Researcher: A phenylalanine on one of the target's helices lies at the interface, amid hydrophobic side chains bordered by charged ones. The target is a DA1-like domain-containing protein from Lentzea waywayandensis.

Its sequence is: MTHSWQHSTTVAGIDVVRGLTRARFGATVAHEIGHAWLIQRGALVTDPVLVEGTCEVFASAWLKRQPGSYPGALREAMWTNPDQVYGEGYRRVREAVVRKGIHPVLHSLCTSGTLP

The starting minibinder is: EPRTLLKRPRIRPPDEPDDDDDPNFIDIEIYEVDGKVQIEITSPRALLEEFLQDIIDFADDFGFPIVIRIRTPDTLTVIITFDRNGRLRIRRR

The predicted pose of the binder on its target:
């Protein structure tokens, strides 16, 4: 997820803005937790598409834990993101997680630098 | 000595004016100190407190030794440490 967010057109009142802000900030923090996790583990993955895609999966996992419909809308925006790194990376890593589970995917990224 | 690994531009709500009087921001920096990766999060206290527990619970699910430093403009600093046994420790200054 980049710093140029362009999809928050639903902002209308103060309460709506606060809810949108928190979901996006939490997703951003979770994304950065993904970077910290990979670095701390000495993960062999270096392909920026896979690195950022993995971090987007961290953000998506956090959003999945959140109540309400807006976190789901953010996850859909991540899934359809046309960016060749963040969007494509998210789709590739998420598809691997759906098929193999999160732990085998993370293990493969750490030990071989590739998706299983 | 701290070594910056990753620093993000400040994050603000969409359509945000480009001045500094908006209270809704988040700065995130990842750096290394003494061989340990640390995440430093700077944001208004009210915003951080509303989702801090969810961040703690999320990080705990991955069971890794990480230090999260949380700073606010009004001088509050909270240091969250996860040890290898998954035990959470929180310090305030």
């Amino acid at each position: 997820m980049t710093h140029s967010w362009q999809h928050s057109t639903t902002v209308a009142g103060i309460d709506v803005v606060r809810g949108l802000t928190r979901a996006r900030f939490g997703a951003t923090v979770a994304h950065e937790i993904g970077h910290a996790w990979l670095i701390q583990r000495g993960a062999l993955v270096t392909d920026p598409v896979l690195v950022e895609g993995t971090c987007e999966v961290f953000a998506s996992a956090w959003l999945k834990r959140q109540p309400g419909s807006y976190p789901g809308a953010l996850r859909e925006a991540m899934w359809t993101n046309p960016d060749q790194v963040y969007g494509e990376g998210y789709r590739r890593v998420r598809e691997a997680v759906v098929r193999k589970g999160i732990h085998p995917v993370l293990h493969s990224l750490c030990t071989s630098g590739t998706l299983p | 000595e701290p070594r910056t690994l990753l620093k993000r531009p400040r994050i603000r709500p969409p359509d945000e004016p480009d001045d500094d009087d908006d209270p809704n921001f988040i700065d995130i920096e990842i750096y290394e100190v003494d061989g340990k990766v640390q995440i430093e999060i700077t944001s208004p206290r009210a915003l951080l407190e509303e989702f801090l527990q969810d961040i703690i619970d999320f990080a705990d699910d991955f069971g890794f030794p990480i230090v999260i430093r949380i700073r606010t403009p009004d001088t509050l600093t909270v240091i969250i440490t996860f040890d290898r046994n998954g035990r959470l420790r929180i310090r305030r200054r």

Modeller: Every structure and outcome here is computed, so the verdicts reflect predicted interfaces and no measured affinity.

Researcher: What happens when the binder takes Pro9Thr, Asp54Ser and Phe64Ala?

Modeller: This mutant comes out ahead in the prediction and becomes the reference, the design that further replacements build on. In the first strand, Thr9 hydrogen-bonds to target Glu32, where proline has no steady contact. In the helix, Ser54 trades aspartate's packing against target Trp62 for a hydrogen bond. Loop residue Ala64 keeps target Trp37 but loses Ile33. The hydrogen bonds plausibly help, though no replacement is isolated.

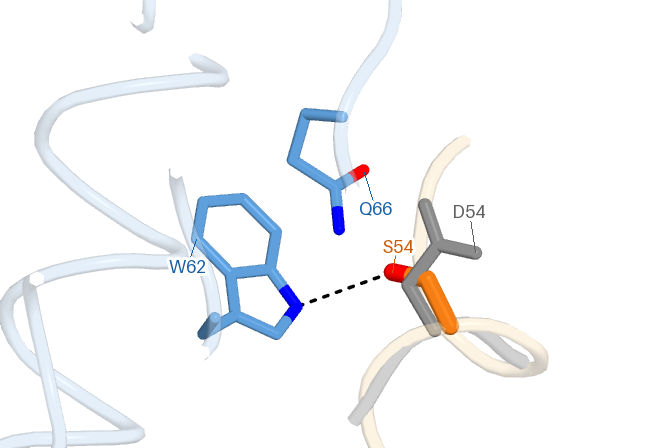
Asp54Ser beside target Trp62 and Gln66, with the old side chain gray, the new one orange and target residues blue. Dashes in these pictures mark polar contacts in a single prediction; only those that persist from model to model count as bonds in the text.

Researcher: How about Ile55Met, in the helix?

Modeller: It falls behind. Isoleucine rests against target Val29 and Trp62, whereas methionine meets Ile33 instead. The branched side chain probably fits this space better than a long, flexible one.

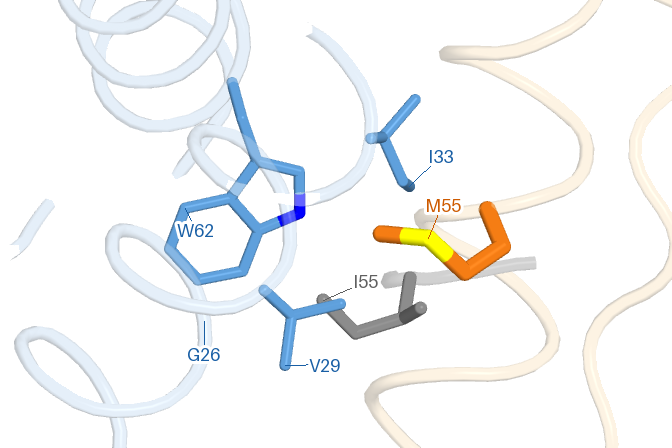
Ile55Met with target Gly26, Val29, Ile33 and Trp62.

Researcher: And Ile26Tyr, Ile28Asn and Lys36Thr, in the second and third strands?

Modeller: That mutant lands far behind, with no reliable placement on the target. In the reference, both isoleucines touch target Phe25, and Ile28 also covers Thr28, Val29 and Glu32, while Lys36 only grazes target Gln40. Polar asparagine or bulky tyrosine may disrupt this largely hydrophobic patch.

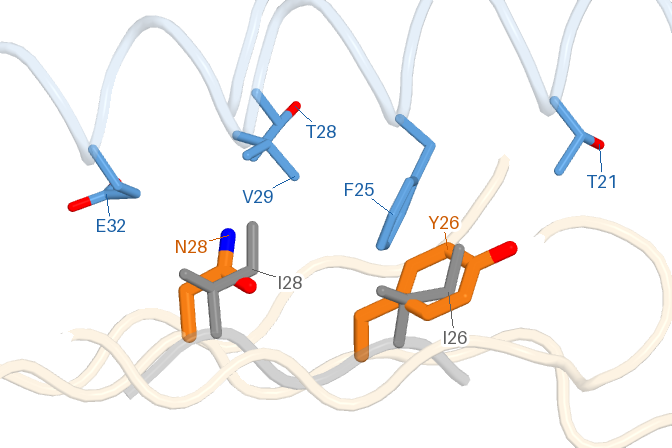
Ile28Asn and Ile26Tyr near target Phe25, Thr28, Val29 and Glu32.

Researcher: What do the strand replacements Ile26Val, Ile30Val and Ile66Leu do?

Modeller: The prediction puts them behind. Val26 still meets target Phe25, but Val30 only skims target Glu32 and Ala36, which isoleucine sits against, and Leu66 loses a faint contact with target Ile33. Shorter side chains may loosen the packing.

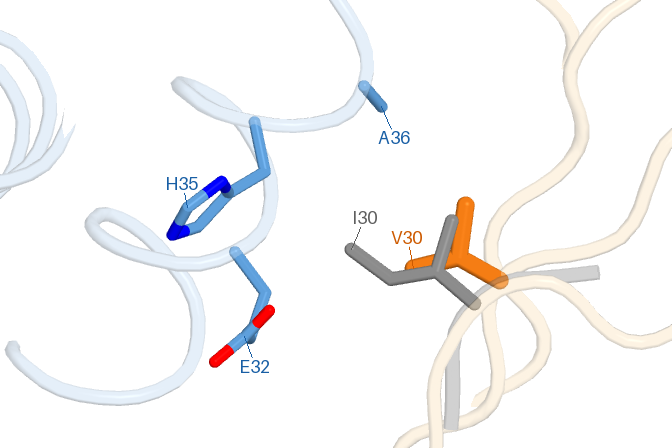
Ile30Val with target Glu32, His35 and Ala36.

Researcher: What about Glu16Val, Ile28Val and Phe51Leu?

Modeller: They come out behind. Loop position 16 has no steady contact either way. Val28 keeps target Glu32 but gives up Phe25, Thr28 and Val29. In the helix, Leu51 retains target Phe25 and adds Arg22 and Trp62, which apparently fails to compensate.

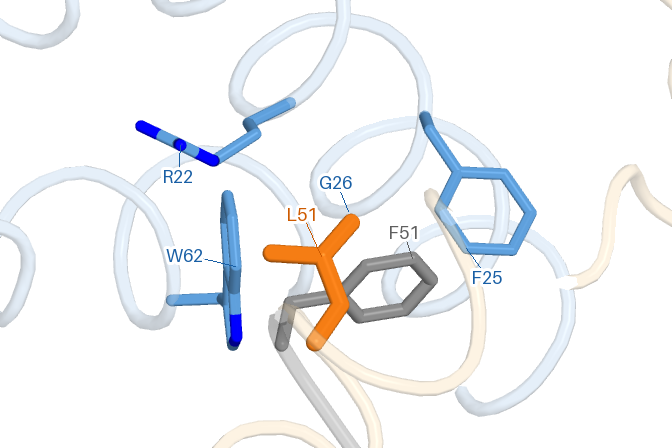
Phe51Leu among target Arg22, Phe25, Gly26 and Trp62.

Researcher: Suppose the binder gets Lys7Gly, Ile11His and Phe58Asp.

Modeller: It drops far behind, and its position on the target becomes uncertain. In the reference's first strand, Lys7 forms a salt bridge with target Glu32, and Ile11 touches target Phe25 and Thr28. On the helix, binder Phe58 nestles among target Ala30, Ile33, Phe58, Ala61 and Trp62. Burying aspartate there is probably costly, though all three replacements could contribute.

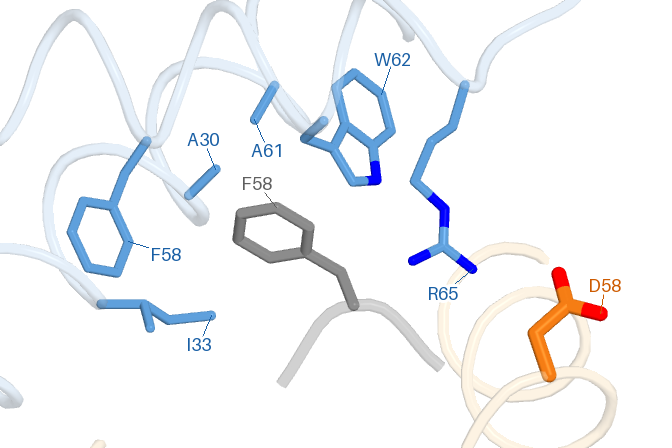
Phe58Asp, overlaid on the reference pose, with target Ala30, Ile33, Phe58, Ala61 and Trp62.

Researcher: And Leu47Glu alone, in the helix?

Modeller: Behind in the prediction. Leucine lies against target Arg22 and Phe25, while glutamate merely brushes Arg18. Despite the nearby arginines, no salt bridge appears, so the charge seems a poor trade for packing.

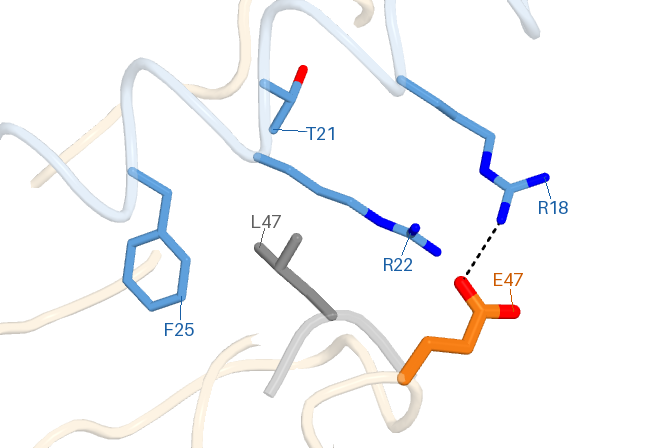
Leu47Glu near target Arg18, Thr21, Arg22 and Phe25.

Researcher: How do Leu47Gln, Glu50Val and Phe51Ile fare?

Modeller: They finish behind the reference. Gln47 keeps target Phe25 but loses Arg22. Val50 touches that arginine without glutamate's salt bridge, and Ile51 loses the aromatic contact with target Phe25. Any of these losses could matter.

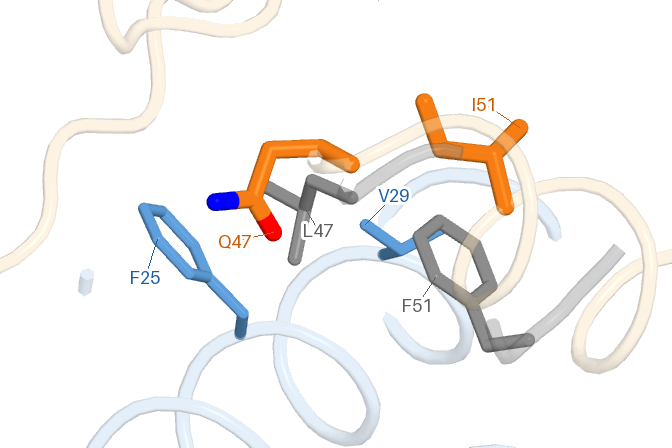
Phe51Ile and Leu47Gln by target Phe25 and Val29, with the old binder overlaid on the new pose.

Researcher: What does Pro13Leu do, in a loop?

Modeller: It comes out about level, so the reference stays. Proline sits against target Thr21, which leucine hardly reaches. Meanwhile, target Phe25 loses binder Ile11 and gains binder Ser43, so the changes may cancel.

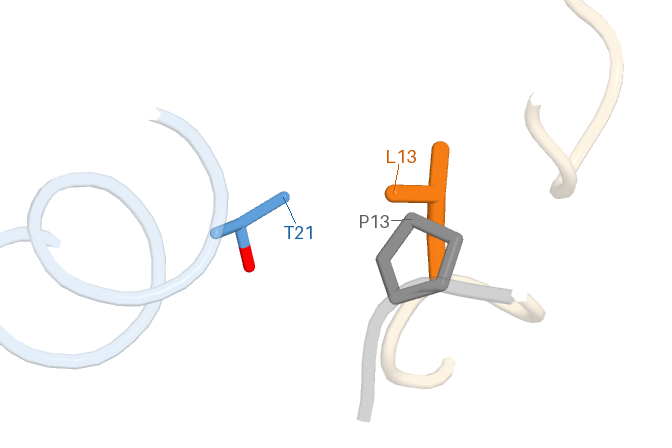
Pro13Leu beside target Thr21.

Researcher: And Ile26Leu, in the second strand?

Modeller: This mutant comes out far ahead and becomes the reference. Isoleucine touches only target Phe25, while leucine also reaches Thr28 and Val29. Branching one carbon farther from the backbone apparently suits this surface. The binder shifts too: its Ser54, Phe58 and Phe62 gain packing against target Trp62, Arg65 and Ile33 respectively, although its Lys7 and Ile30 lose packing against target Glu32. That repositioning may supply part of the gain.

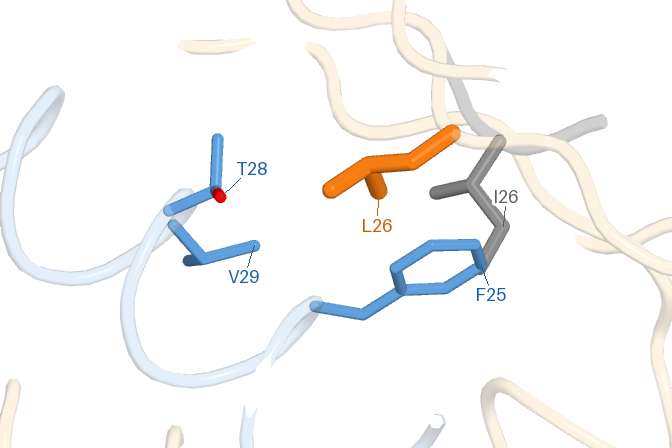
Ile26Leu with target Phe25, Thr28 and Val29.

Researcher: What about Phe25Lys, in the adjoining binder loop?

Modeller: The prediction places it far behind. Binder Phe25 only grazes the target's own Phe25, and lysine has no steady contact, which hardly explains so large a drop. The effect may be indirect, since binder Leu26 loses target Thr28, and binder Phe62 loses target Ile33 and Trp37.

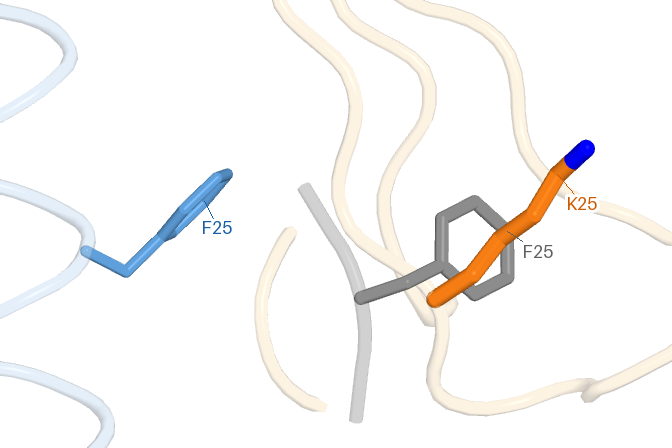
Binder Phe25Lys near target Phe25.

Researcher: And Phe25Leu with Glu50Lys and Arg87Lys?

Modeller: Together they fall behind. Leu25 settles against target Phe25, and loop residue Lys87 loses a faint contact with target Arg41. Lys50 puts a positive charge near target Arg18, where glutamate makes a salt bridge. Repulsion is a likely cause, though it is not isolated.

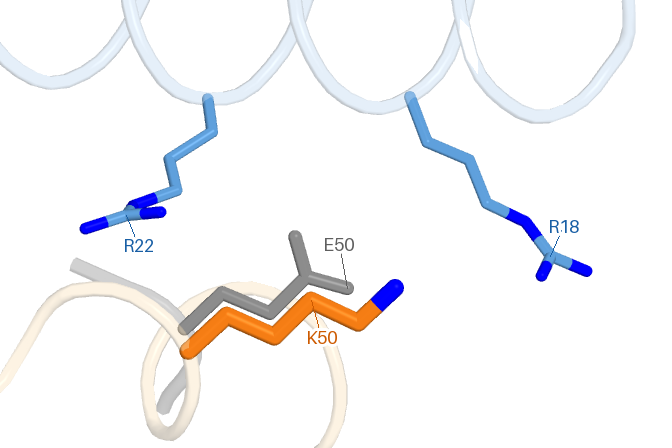
Glu50Lys beside target Arg18 and Arg22.

Researcher: What comes of Val37Ala, Ile41Leu and Ile90Val?

Modeller: The mutant ends up behind, and the binder shifts. In the third strand, Ala37 keeps target Ala36, Ile39 and the backbone hydrogen bond to Gln40, but loses packing against that glutamine. Leu41 retains target Val29. Loop residue Val90 lets go of target Ile102 and His103. The smaller side chains may lack the necessary reach.

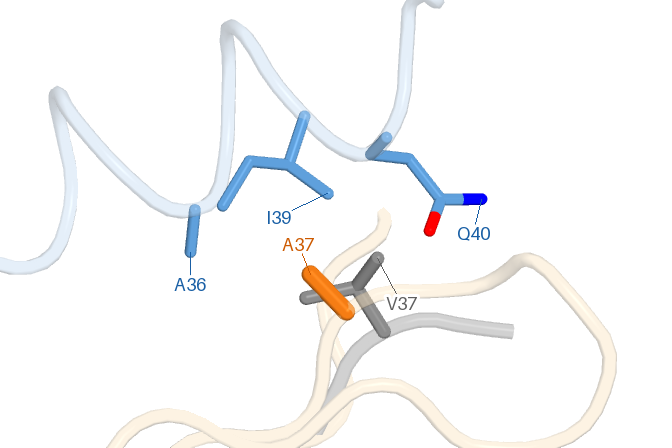
Val37Ala with target Ala36, Ile39 and Gln40.

Researcher: How does Glu50Asp do by itself?

Modeller: It comes out behind. Aspartate still touches target Arg22 but loses the salt bridge to Arg18. Its charge is unchanged, suggesting that glutamate's extra carbon is what spans the gap.

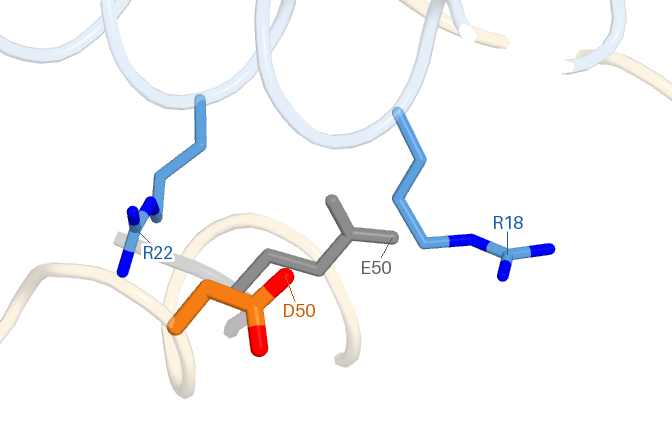
Glu50Asp beside target Arg18 and Arg22.

Researcher: And Pro14Leu, in a loop?

Modeller: It trails the reference. Leucine rests against target Arg24, which proline only brushes, so the contacts do not explain the result. Proline's rigidity may help shape the loop.

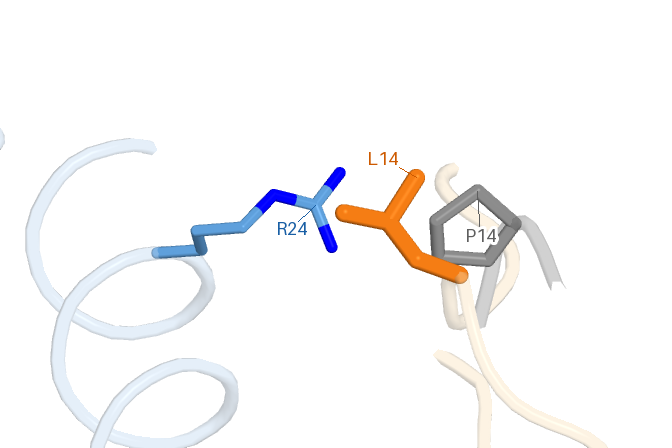
Pro14Leu near target Arg24, with the old binder overlaid on the new pose.

Researcher: What about Lys7Glu, Asp15Thr and Gly86Tyr?

Modeller: They come out far behind. Glu7 still touches target His35, but the salt bridge to target Glu32 becomes a meeting of negative charges. In the loops, Thr15 loses faint contacts with target Thr2 and His3, while Tyr86 keeps the backbone hydrogen bond to target Arg41. Charge reversal is the likeliest cause, though the others may contribute.

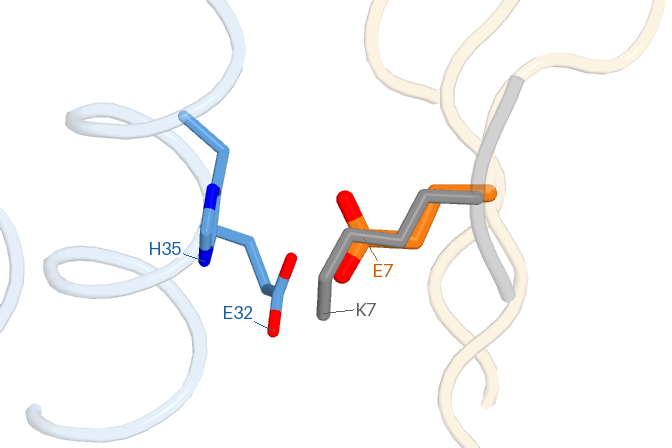
Lys7Glu with target Glu32 and His35.

Researcher: Which design is best overall?

Modeller: The one carrying Pro9Thr, Ile26Leu, Asp54Ser and Phe64Ala, which comes out far ahead of the start with a confidently predicted interface.

Its sequence is: EPRTLLKRTRIRPPDEPDDDDDPNFLDIEIYEVDGKVQIEITSPRALLEEFLQSIIDFADDFGAPIVIRIRTPDTLTVIITFDRNGRLRIRRR

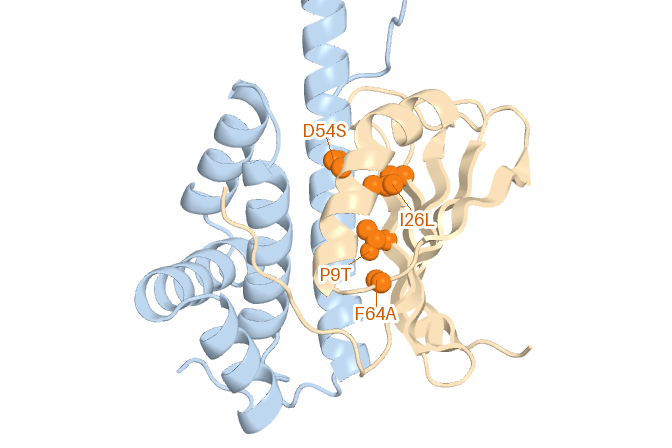
The final complex, with the target pale blue, the binder pale orange and side chains that differ from the start as orange spheres.

Researcher: So what does this target want from a binder?

Modeller: The predictions favor closely fitted hydrophobic side chains over target Phe25, Thr28 and Val29. Binder Leu26 is the clearest case, supported by Ile11, Ile28, Leu47, Phe51 and Ile55. They also favor keeping aromatic binder Phe58 against target Ile33 and Trp62, binder Val37 against target Gln40, and binder Ile90 against target Ile102 and His103.

Around that core, they favor matched polar partners: binder Lys7 and Thr9 for target Glu32, a full-length glutamate at binder position 50 for target Arg18, and binder Ser54 for target Trp62. Of these, only position 50 is tested alone.

They disfavor shortening the packing residues or making them polar, placing like charges near target Glu32 or Arg18, and putting lysine at binder position 25, however marginal its direct contact looks.